Interface substitutions in a minibinder against a bacterial cupin protein

The starting design was an 81-residue minibinder, modelled with its second strand lying along a strand of the target, a bacterial cupin type-2 domain-containing protein. All structures and effects on binding described here were predicted by computation, and none was measured at the bench.

Target sequence: MTETRQTAVPTIQIENDRVIVTEWKFPPGAETTWHTHEYDYVVVPQTSGKLLIESESGKNISDLTVGQSYTRPKGVKHNVINSNEYEFVFIEIELK

Starting binder sequence: GNYNGLKKEVLKQLEEELAYVDAKGDPKAEAVIYVPLELLQGEYQEDEFMFSKKEAKKLYEKAKKFTDRELHDYLRNMTGY

The predicted pose of the binder on its target:
Amino acid sequence: MTETRQTAVPTIQIENDRVIVTEWKFPPGAETTWHTHEYDYVVVPQTSGKLLIESESGKNISDLTVGQSYTRPKGVKHNVINSNEYEFVFIEIELK
Amino acid sequence: GNYNGLKKEVLKQLEEELAYVDAKGDPKAEAVIYVPLELLQGEYQEDEFMFSKKEAKKLYEKAKKFTDRELHDYLRNMTGY
Repeated sequence: MTETRQTAVPTIQIENDRVIVTEWKFPPGAETTWHTHEYDYVVVPQTSGKLLIESESGKNISDLTVGQSYTRPKGVKHNVINSNEYEFVFIEIELK
Repeated sequence: GNYNGLKKEVLKQLEEELAYVDAKGDPKAEAVIYVPLELLQGEYQEDEFMFSKKEAKKLYEKAKKFTDRELHDYLRNMTGY
């Protein structure tokens, strides 16, 4: 029996008319599943390490570092996978 | 951000990796390139990208038509999460 990936666990911490702040916890091997971002967003890593990003055009490994936040525009379509053997956590801040 | 030379570097890596994948003869072999992409306040992070032979050929043809900035933005959108 082929094992499928676990789904990362989102927890909304703040939601108002300006922002949505979500904690994403990835057990080892977990994925967000394919999604398209509706808003511009900021990522605030809580764990340092690498994530495997699948897009329609290929794959890449993104290296996240605690203390180094970054931003992406709305419209990104991808799947995010924690290929590490440890839990990975980041905070996502969507900007309405 | 200043993206001078990005296109030249990406095309060079793709040419080398496509030649490697062709020579290997393994249908599962991937072209692997490393691209510095702008993050925040002009800082850069080198991301590792992996493409099937078909994907790498498509990227090569697209990259020839992009400016450095357009290529940077195209690749950066692949890395979003």

Binder Glu48 and Met50 paired with target Ile61 and Lys59 through backbone hydrogen bonds. Around this pairing, binder Gln45 met target Asp63, binder Glu30 formed a salt bridge with target Lys59, and binder Phe51, Glu55, Tyr74 and Met78 gathered at target Ser57. The binder's C-terminal Tyr81 lay in a largely hydrophobic pocket that included target Val43, Ile53, Leu64, Tyr70 and Val80. Each mutant was made from, and compared with, the current lead, meaning the best binder design up to that point.

(1) In silico, Asp47→Thr left affinity for the target about the same. Aspartate on the binder's second strand had hydrogen-bonded to target Asn60, whereas threonine only grazed Asn60 and Ile61, suggesting that the bond contributed little. The starting design remained the current lead.

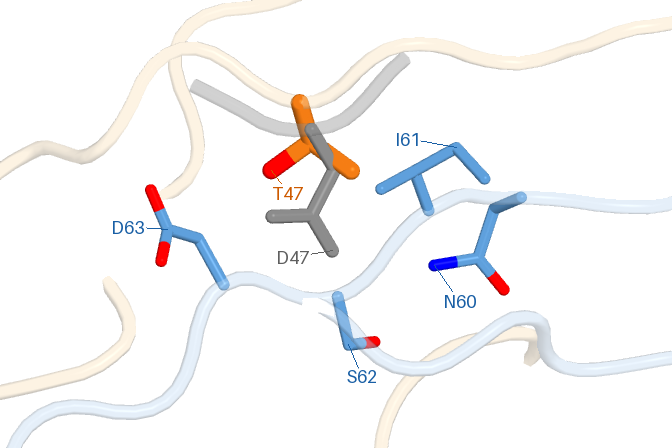
Asp47→Thr beside target Asn60, Ile61, Ser62 and Asp63, with the old side chain in gray, the new one in orange and target residues in blue. Each close-up shows one of several predicted models, with close polar atoms joined by dashes; only those that persist from model to model count as bonds in the text.

(2) The binder was changed by Tyr74→Asn, and predicted binding was impaired. Tyrosine in the third helix had hydrogen-bonded to target Ser57. The mutant could not be placed reliably on the target, so it was unclear whether losing that bond was the cause.

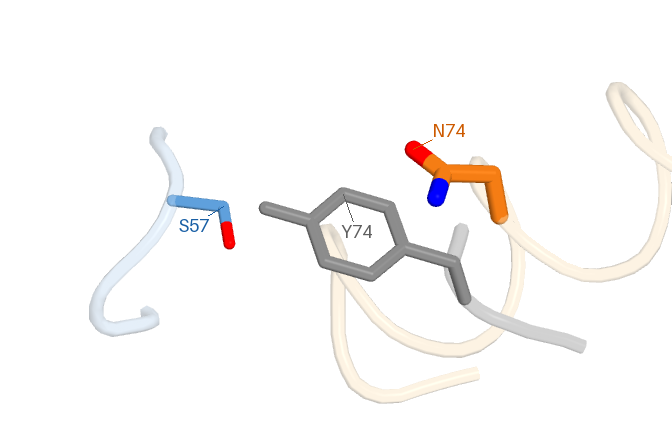
Tyr74→Asn near target Ser57.

(3) The Thr79→Ile mutant was set against the current lead, and its modelled binding was indistinguishable. Threonine in the C-terminal loop had touched target Asn60 and hydrogen-bonded to Arg72; isoleucine lay against target Ser55, Gly58, Lys59 and Asn60. Broader packing may have offset the loss of that bond and of another between binder Tyr81 and target Tyr41.

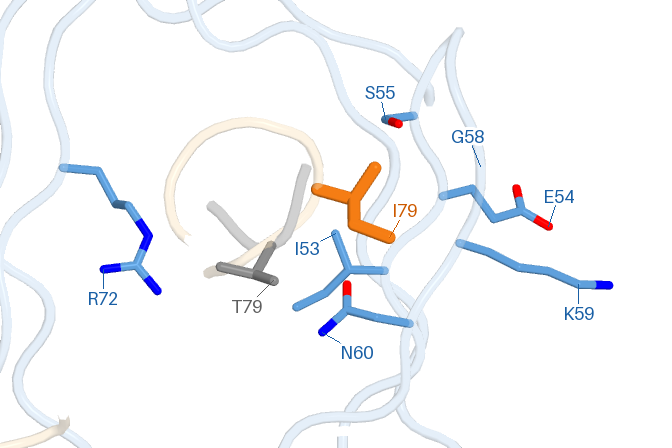
Thr79→Ile among target Ser55, Gly58, Lys59, Asn60 and Arg72.

(4) Phe51→Ser was predicted to lower affinity. The phenyl ring on the second strand had rested on target Ser57 and Gly58, and without it no dependable arrangement of the complex emerged. A small polar serine probably could not cover this surface or support the nearby binder fold as well.

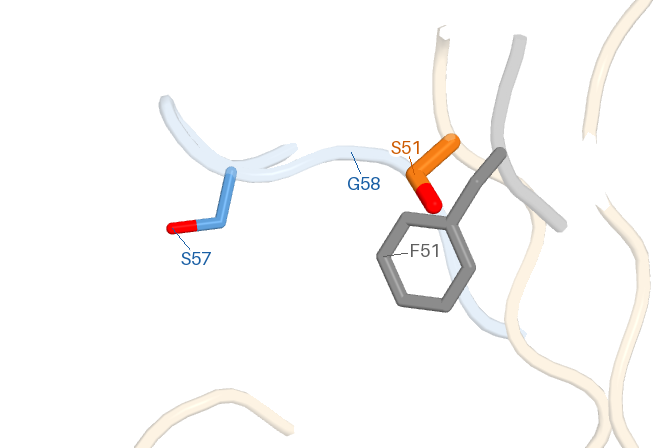
Phe51→Ser beside target Ser57 and Gly58.

(5) With Thr79→Asp, computed binding was impaired. The mutant's position was too uncertain to show what became of the contacts with target Asn60 and Arg72. Since isoleucine had been tolerated, the cost of partly burying a charge was a likelier explanation than the loss of the threonine hydroxyl.

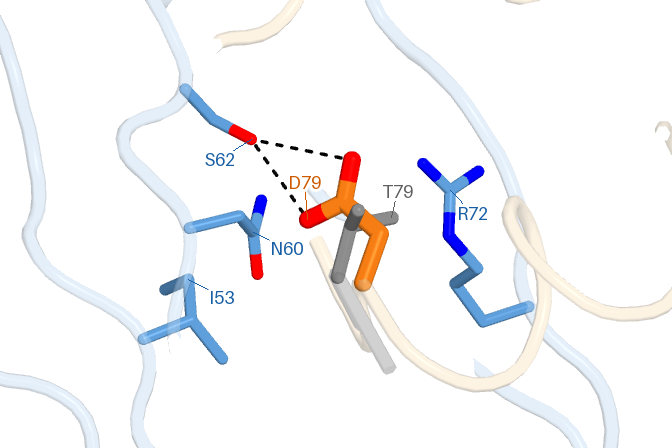
Thr79→Asp with target Ile53, Asn60, Ser62 and Arg72.

(6) The Glu30→Gln + Glu48→Asp + Met50→Val + Tyr81→Phe mutant was inferior to the current lead in predicted binding. It altered the salt bridge to target Lys59, the strand-pairing residues and the hydroxyl that had bonded to target Tyr70. No trustworthy complex was obtained, and no single substitution could be blamed.

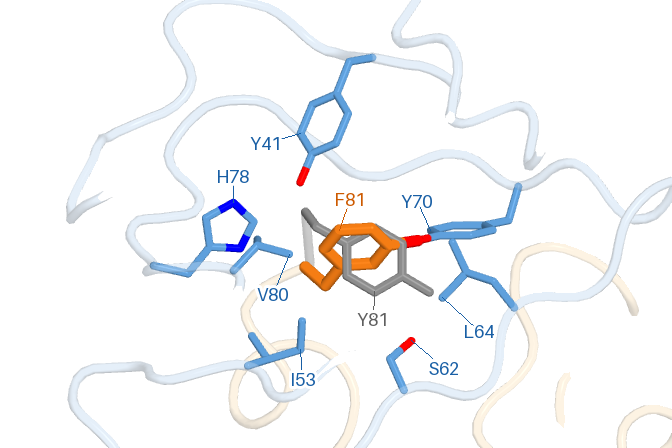
Tyr81→Phe among target Tyr41, Ile53, Leu64, Tyr70, His78 and Val80.

(7) In silico, Gln45→Lys lowered affinity. Glutamine on the second strand had lain against target Asp63 and hydrogen-bonded to its backbone. Although lysine might seem a natural partner for aspartate, the mutant found no well-defined placement, suggesting that the amide's fit mattered more than an opposite charge.

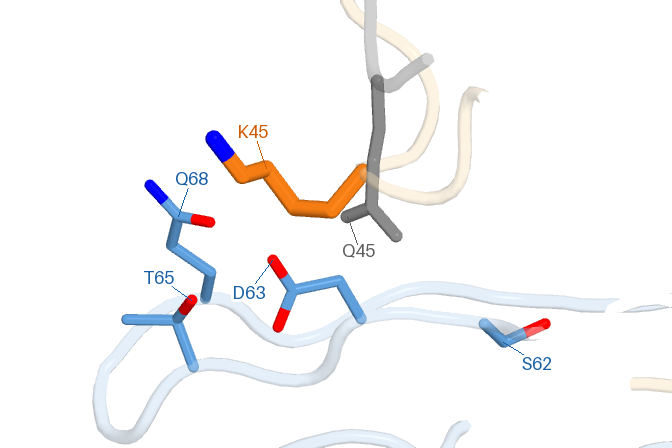
Gln45→Lys, laid onto the earlier design's pose, near target Ser62, Asp63, Thr65 and Gln68.

(8) The binder was changed by Leu40→Asp, and a large enhancement of predicted binding followed. This loop leucine had only brushed target Ser69, whereas aspartate sat against target Tyr70 and hydrogen-bonded to the backbone of Thr71. Neighbouring binder Gln41 also engaged target Gln68 and the Ser69 backbone. A short hydrogen-bond acceptor apparently anchored the loop, outweighing the bonds lost from binder Asp47 and Gly80. This mutant became the current lead.

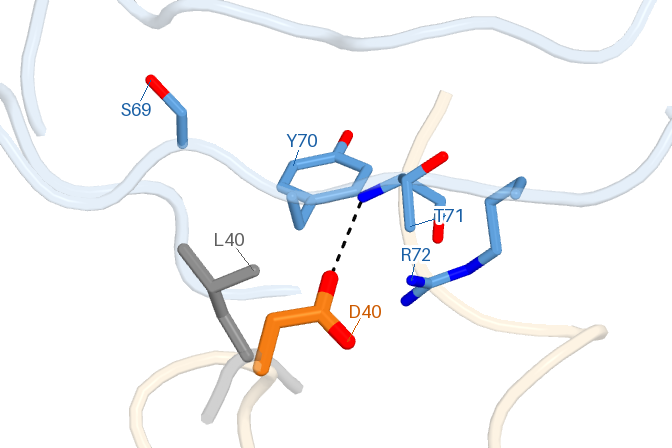
Leu40→Asp alongside target Ser69, Tyr70, Thr71 and Arg72.

(9) Set against the current lead, the Tyr81→Ala mutant showed superior modelled binding. In the Asp40 background, tyrosine had reached toward target Trp24, His35, His37 and Glu92. Alanine gave up those contacts but still touched target Val80 and Phe90, and its backbone still bonded to Tyr41 and Tyr70. Binder Asp47 and Glu48 gained hydrogen bonds to target Asn60, as did binder Gly80 to target His78, so the smaller residue perhaps let strand and tail settle together. Ala81 was carried forward.

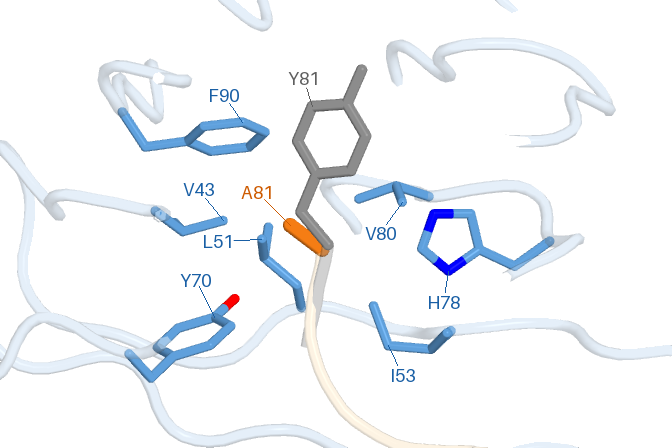
Tyr81→Ala among target Val43, Ile53, Tyr70, His78, Val80 and Phe90.

(10) Glu30→Asp + Asp40→Gln + Asp47→Ile + Phe49→Val was predicted to lower affinity sharply. Binder Gln40 met target Gln68 and Ser69 in place of Tyr70 and Thr71, the salt bridge to target Lys59 disappeared, and binder positions 41, 45, 47 and 48 lost hydrogen bonds. Binder Val49 still touched target Asn60. Removal of the Asp40 anchor was a plausible cause, though it was not isolated.

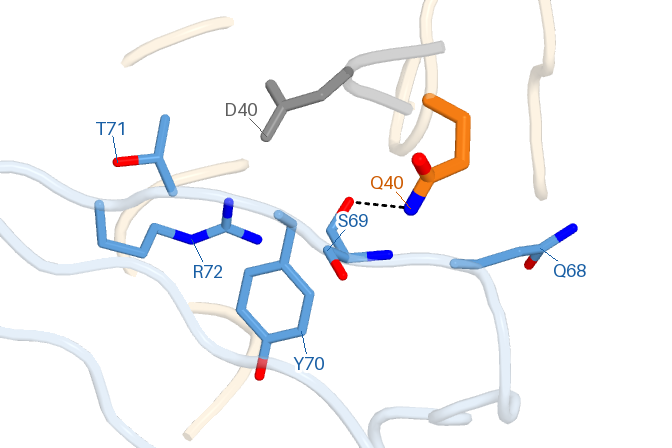
Asp40→Gln beside target Gln68, Ser69, Tyr70 and Thr71.

(11) The binder received Glu30→Gln + Tyr74→Gln + Thr79→Glu + Gly80→Trp, and computed binding was severely impaired. The glutamines made no lasting contact with the target. Binder Glu79 lay on target Asn60 and Ser62 without threonine's bonds to Arg72, while binder Trp80 lay on target Tyr70 and Arg72. An acid at position 79 or bulk in place of a flexible glycine could each have disturbed the tail.

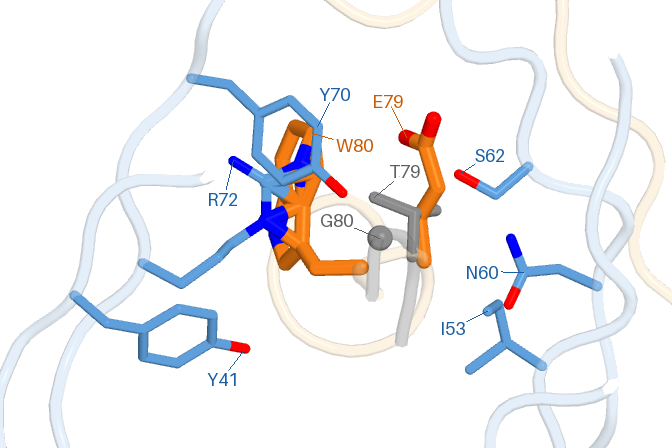
Thr79→Glu + Gly80→Trp with target Asn60, Ser62, Tyr70 and Arg72.

(12) The Phe66→Met mutant could not be distinguished from the current lead in predicted binding. Neither side chain at this loop position touched the target consistently, and the substitution was not retained from this mutant.

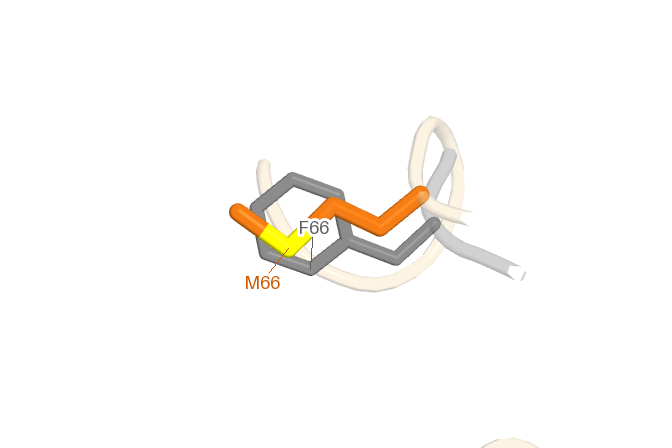
Phe66→Met, with no target residue near enough to be drawn.

(13) In silico, Glu30→Ile did not appreciably alter affinity. Isoleucine abandoned the salt bridge to target Lys59 and made no stable contact of its own. The bridge therefore seemed dispensable, as ion pairs competing with water often are, and the current lead stood.

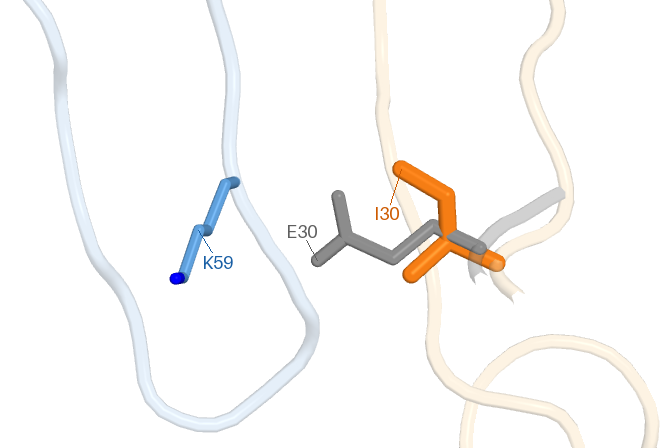
Glu30→Ile near target Lys59.

(14) The binder was changed by Ala81→Met, and a large impairment of predicted binding followed. Methionine touched more of the pocket, including target Ile53, Leu64 and His78, but binder Glu48 lost its bond to target Asn60 and its packing on Ile61, and binder Met78 left target Gly58. As with tyrosine, filling the pocket may have come at the expense of the fit elsewhere.

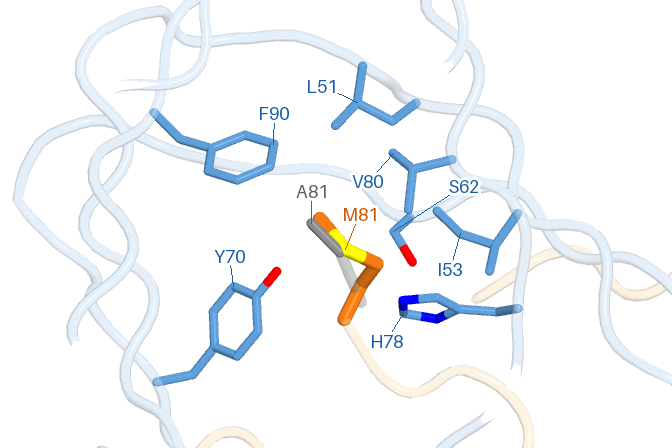
Ala81→Met among target Leu51, Ile53, Tyr70, His78, Val80 and Phe90.

(15) The Tyr74→Ala mutant was compared with the current lead, and its modelled binding was about equal, so tyrosine stayed. The hydrogen bond to target Ser57 vanished without evident cost. The earlier penalty for asparagine thus probably reflected that residue's poor fit in a helix, or the less secure starting interface.

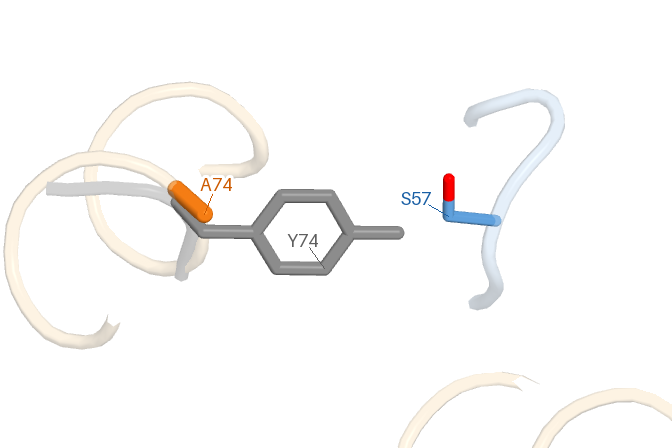
Tyr74→Ala near target Ser57.

(16) Asp40→Tyr + Met50→Glu + Arg76→Trp + Ala81→Val greatly lowered computed affinity, and the mutant could not be positioned with any certainty. It removed the carboxylate that bonded to target Thr71, put a charge where methionine had packed against target Lys59 and Ile61, and enlarged the terminal residue. Any relief of repulsion between binder Arg76 and target Arg72 did not compensate, although the individual effects were inseparable.

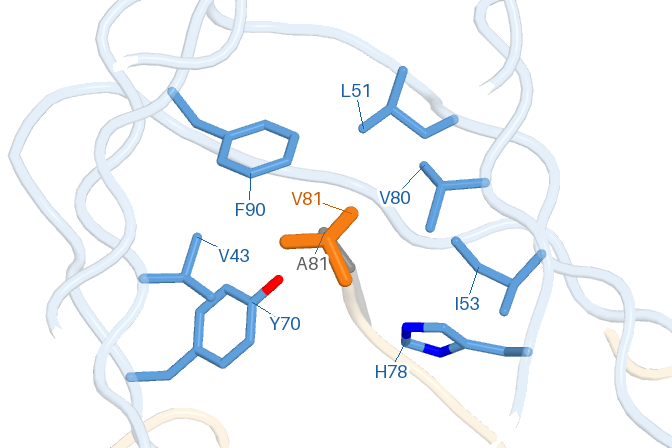
Ala81→Val among target Val43, Ile53, Tyr70, Val80 and Phe90.

(17) The binder was changed by Asp47→Val + Glu55→Gln + Phe66→Met + Thr79→Trp, and predicted binding was enhanced. Binder Trp79 left target Asn60 and spread over Ser62, Leu64 and Tyr70, keeping a backbone bond to Arg72. Binder Val47 packed against target Asn60 instead of hydrogen-bonding to it, Gln55 in the binder's second helix added a bond to the target Glu56 backbone, and binder Met66 made no steady contact. An indole suited that partly hydrophobic patch, but its share of the gain was not isolated. All four substitutions passed into the current lead.

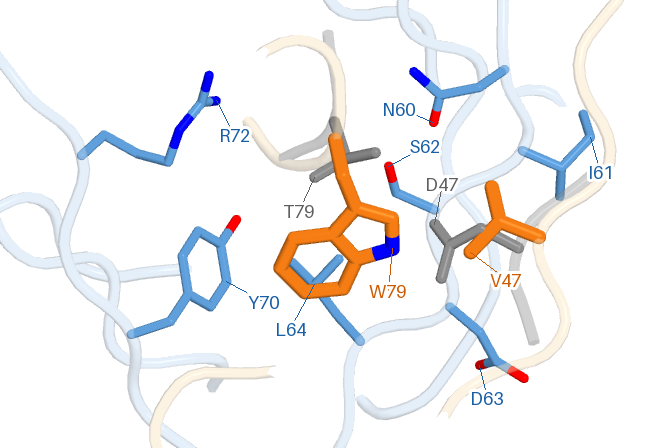
Asp47→Val + Thr79→Trp with target Asn60, Ser62, Leu64, Tyr70 and Arg72.

(18) The Gln55→Leu mutant was indistinguishable from the current lead in computed binding. Leucine still rested on target Ser57 but could not bond to the Glu56 backbone, which suggested that this bond added little. Glutamine was kept.

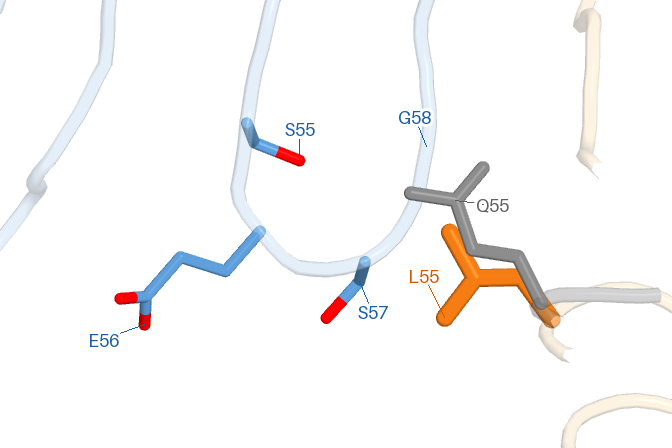
Gln55→Leu beside target Ser55, Glu56, Ser57 and Gly58.

(19) In silico, Asp40→Phe + Asn77→Gln + Trp79→Asp + Ala81→Tyr lowered affinity by a wide margin. Binder Phe40 touched target Gln68 and made no bond to Thr71, while binder Gln77 preserved a backbone bond to target Arg72. Binder Asp79 traded packing on target Leu64 and Tyr70 for hydrogen bonds to Asn60 and Ser62, and binder Tyr81 again reached target His37 and Glu92. The substitutions at positions 40, 79 and 81 each ran against preferences seen in single mutants, so all may have contributed.

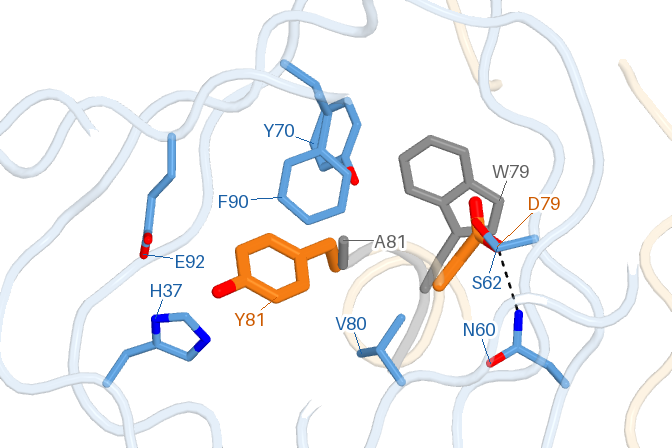
Trp79→Asp + Ala81→Tyr with target His37, Asn60, Ser62, Tyr70, Phe90 and Glu92.

The best design overall was mutant 17, which carried Leu40→Asp + Asp47→Val + Glu55→Gln + Phe66→Met + Thr79→Trp + Tyr81→Ala. Its predicted binding was far better than that of the starting design, and its interface was modelled with confidence.

Final binder sequence: GNYNGLKKEVLKQLEEELAYVDAKGDPKAEAVIYVPLELDQGEYQEVEFMFSKKQAKKLYEKAKKMTDRELHDYLRNMWGA

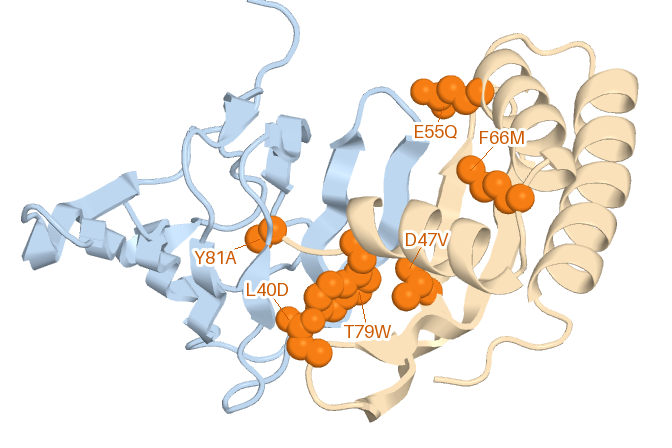
The whole final complex, with the target in pale blue, the binder in pale orange and side chains that differ from the start as orange spheres.

Taken together, the predictions favored a binder that paired its backbone at positions 48 and 50 with target Ile61 and Lys59, flanked by glutamine at position 45 against target Asp63 and phenylalanine at position 51 over target Ser57 and Gly58. The clearest single gain came from aspartate at binder position 40, a short acceptor for the backbone of target Thr71. In the binder's tail, they favored a small alanine at position 81, touching target Val80 and Phe90 while its backbone supplied the hydrogen bonds. Position 79 was best left uncharged, and the best combination placed tryptophan there against target Leu64 and Tyr70.

Binder positions 30, 47, 55 and 66 tolerated the single substitutions tried, and position 74 accepted alanine. The predictions argued against asparagine at 74, lysine at 45, serine at 51, an acid at 79 and a large side chain at 81, and every combination that removed Asp40 fared much worse. Against this target, a well-seated strand, loop and tail appeared to count for more than filling the pocket.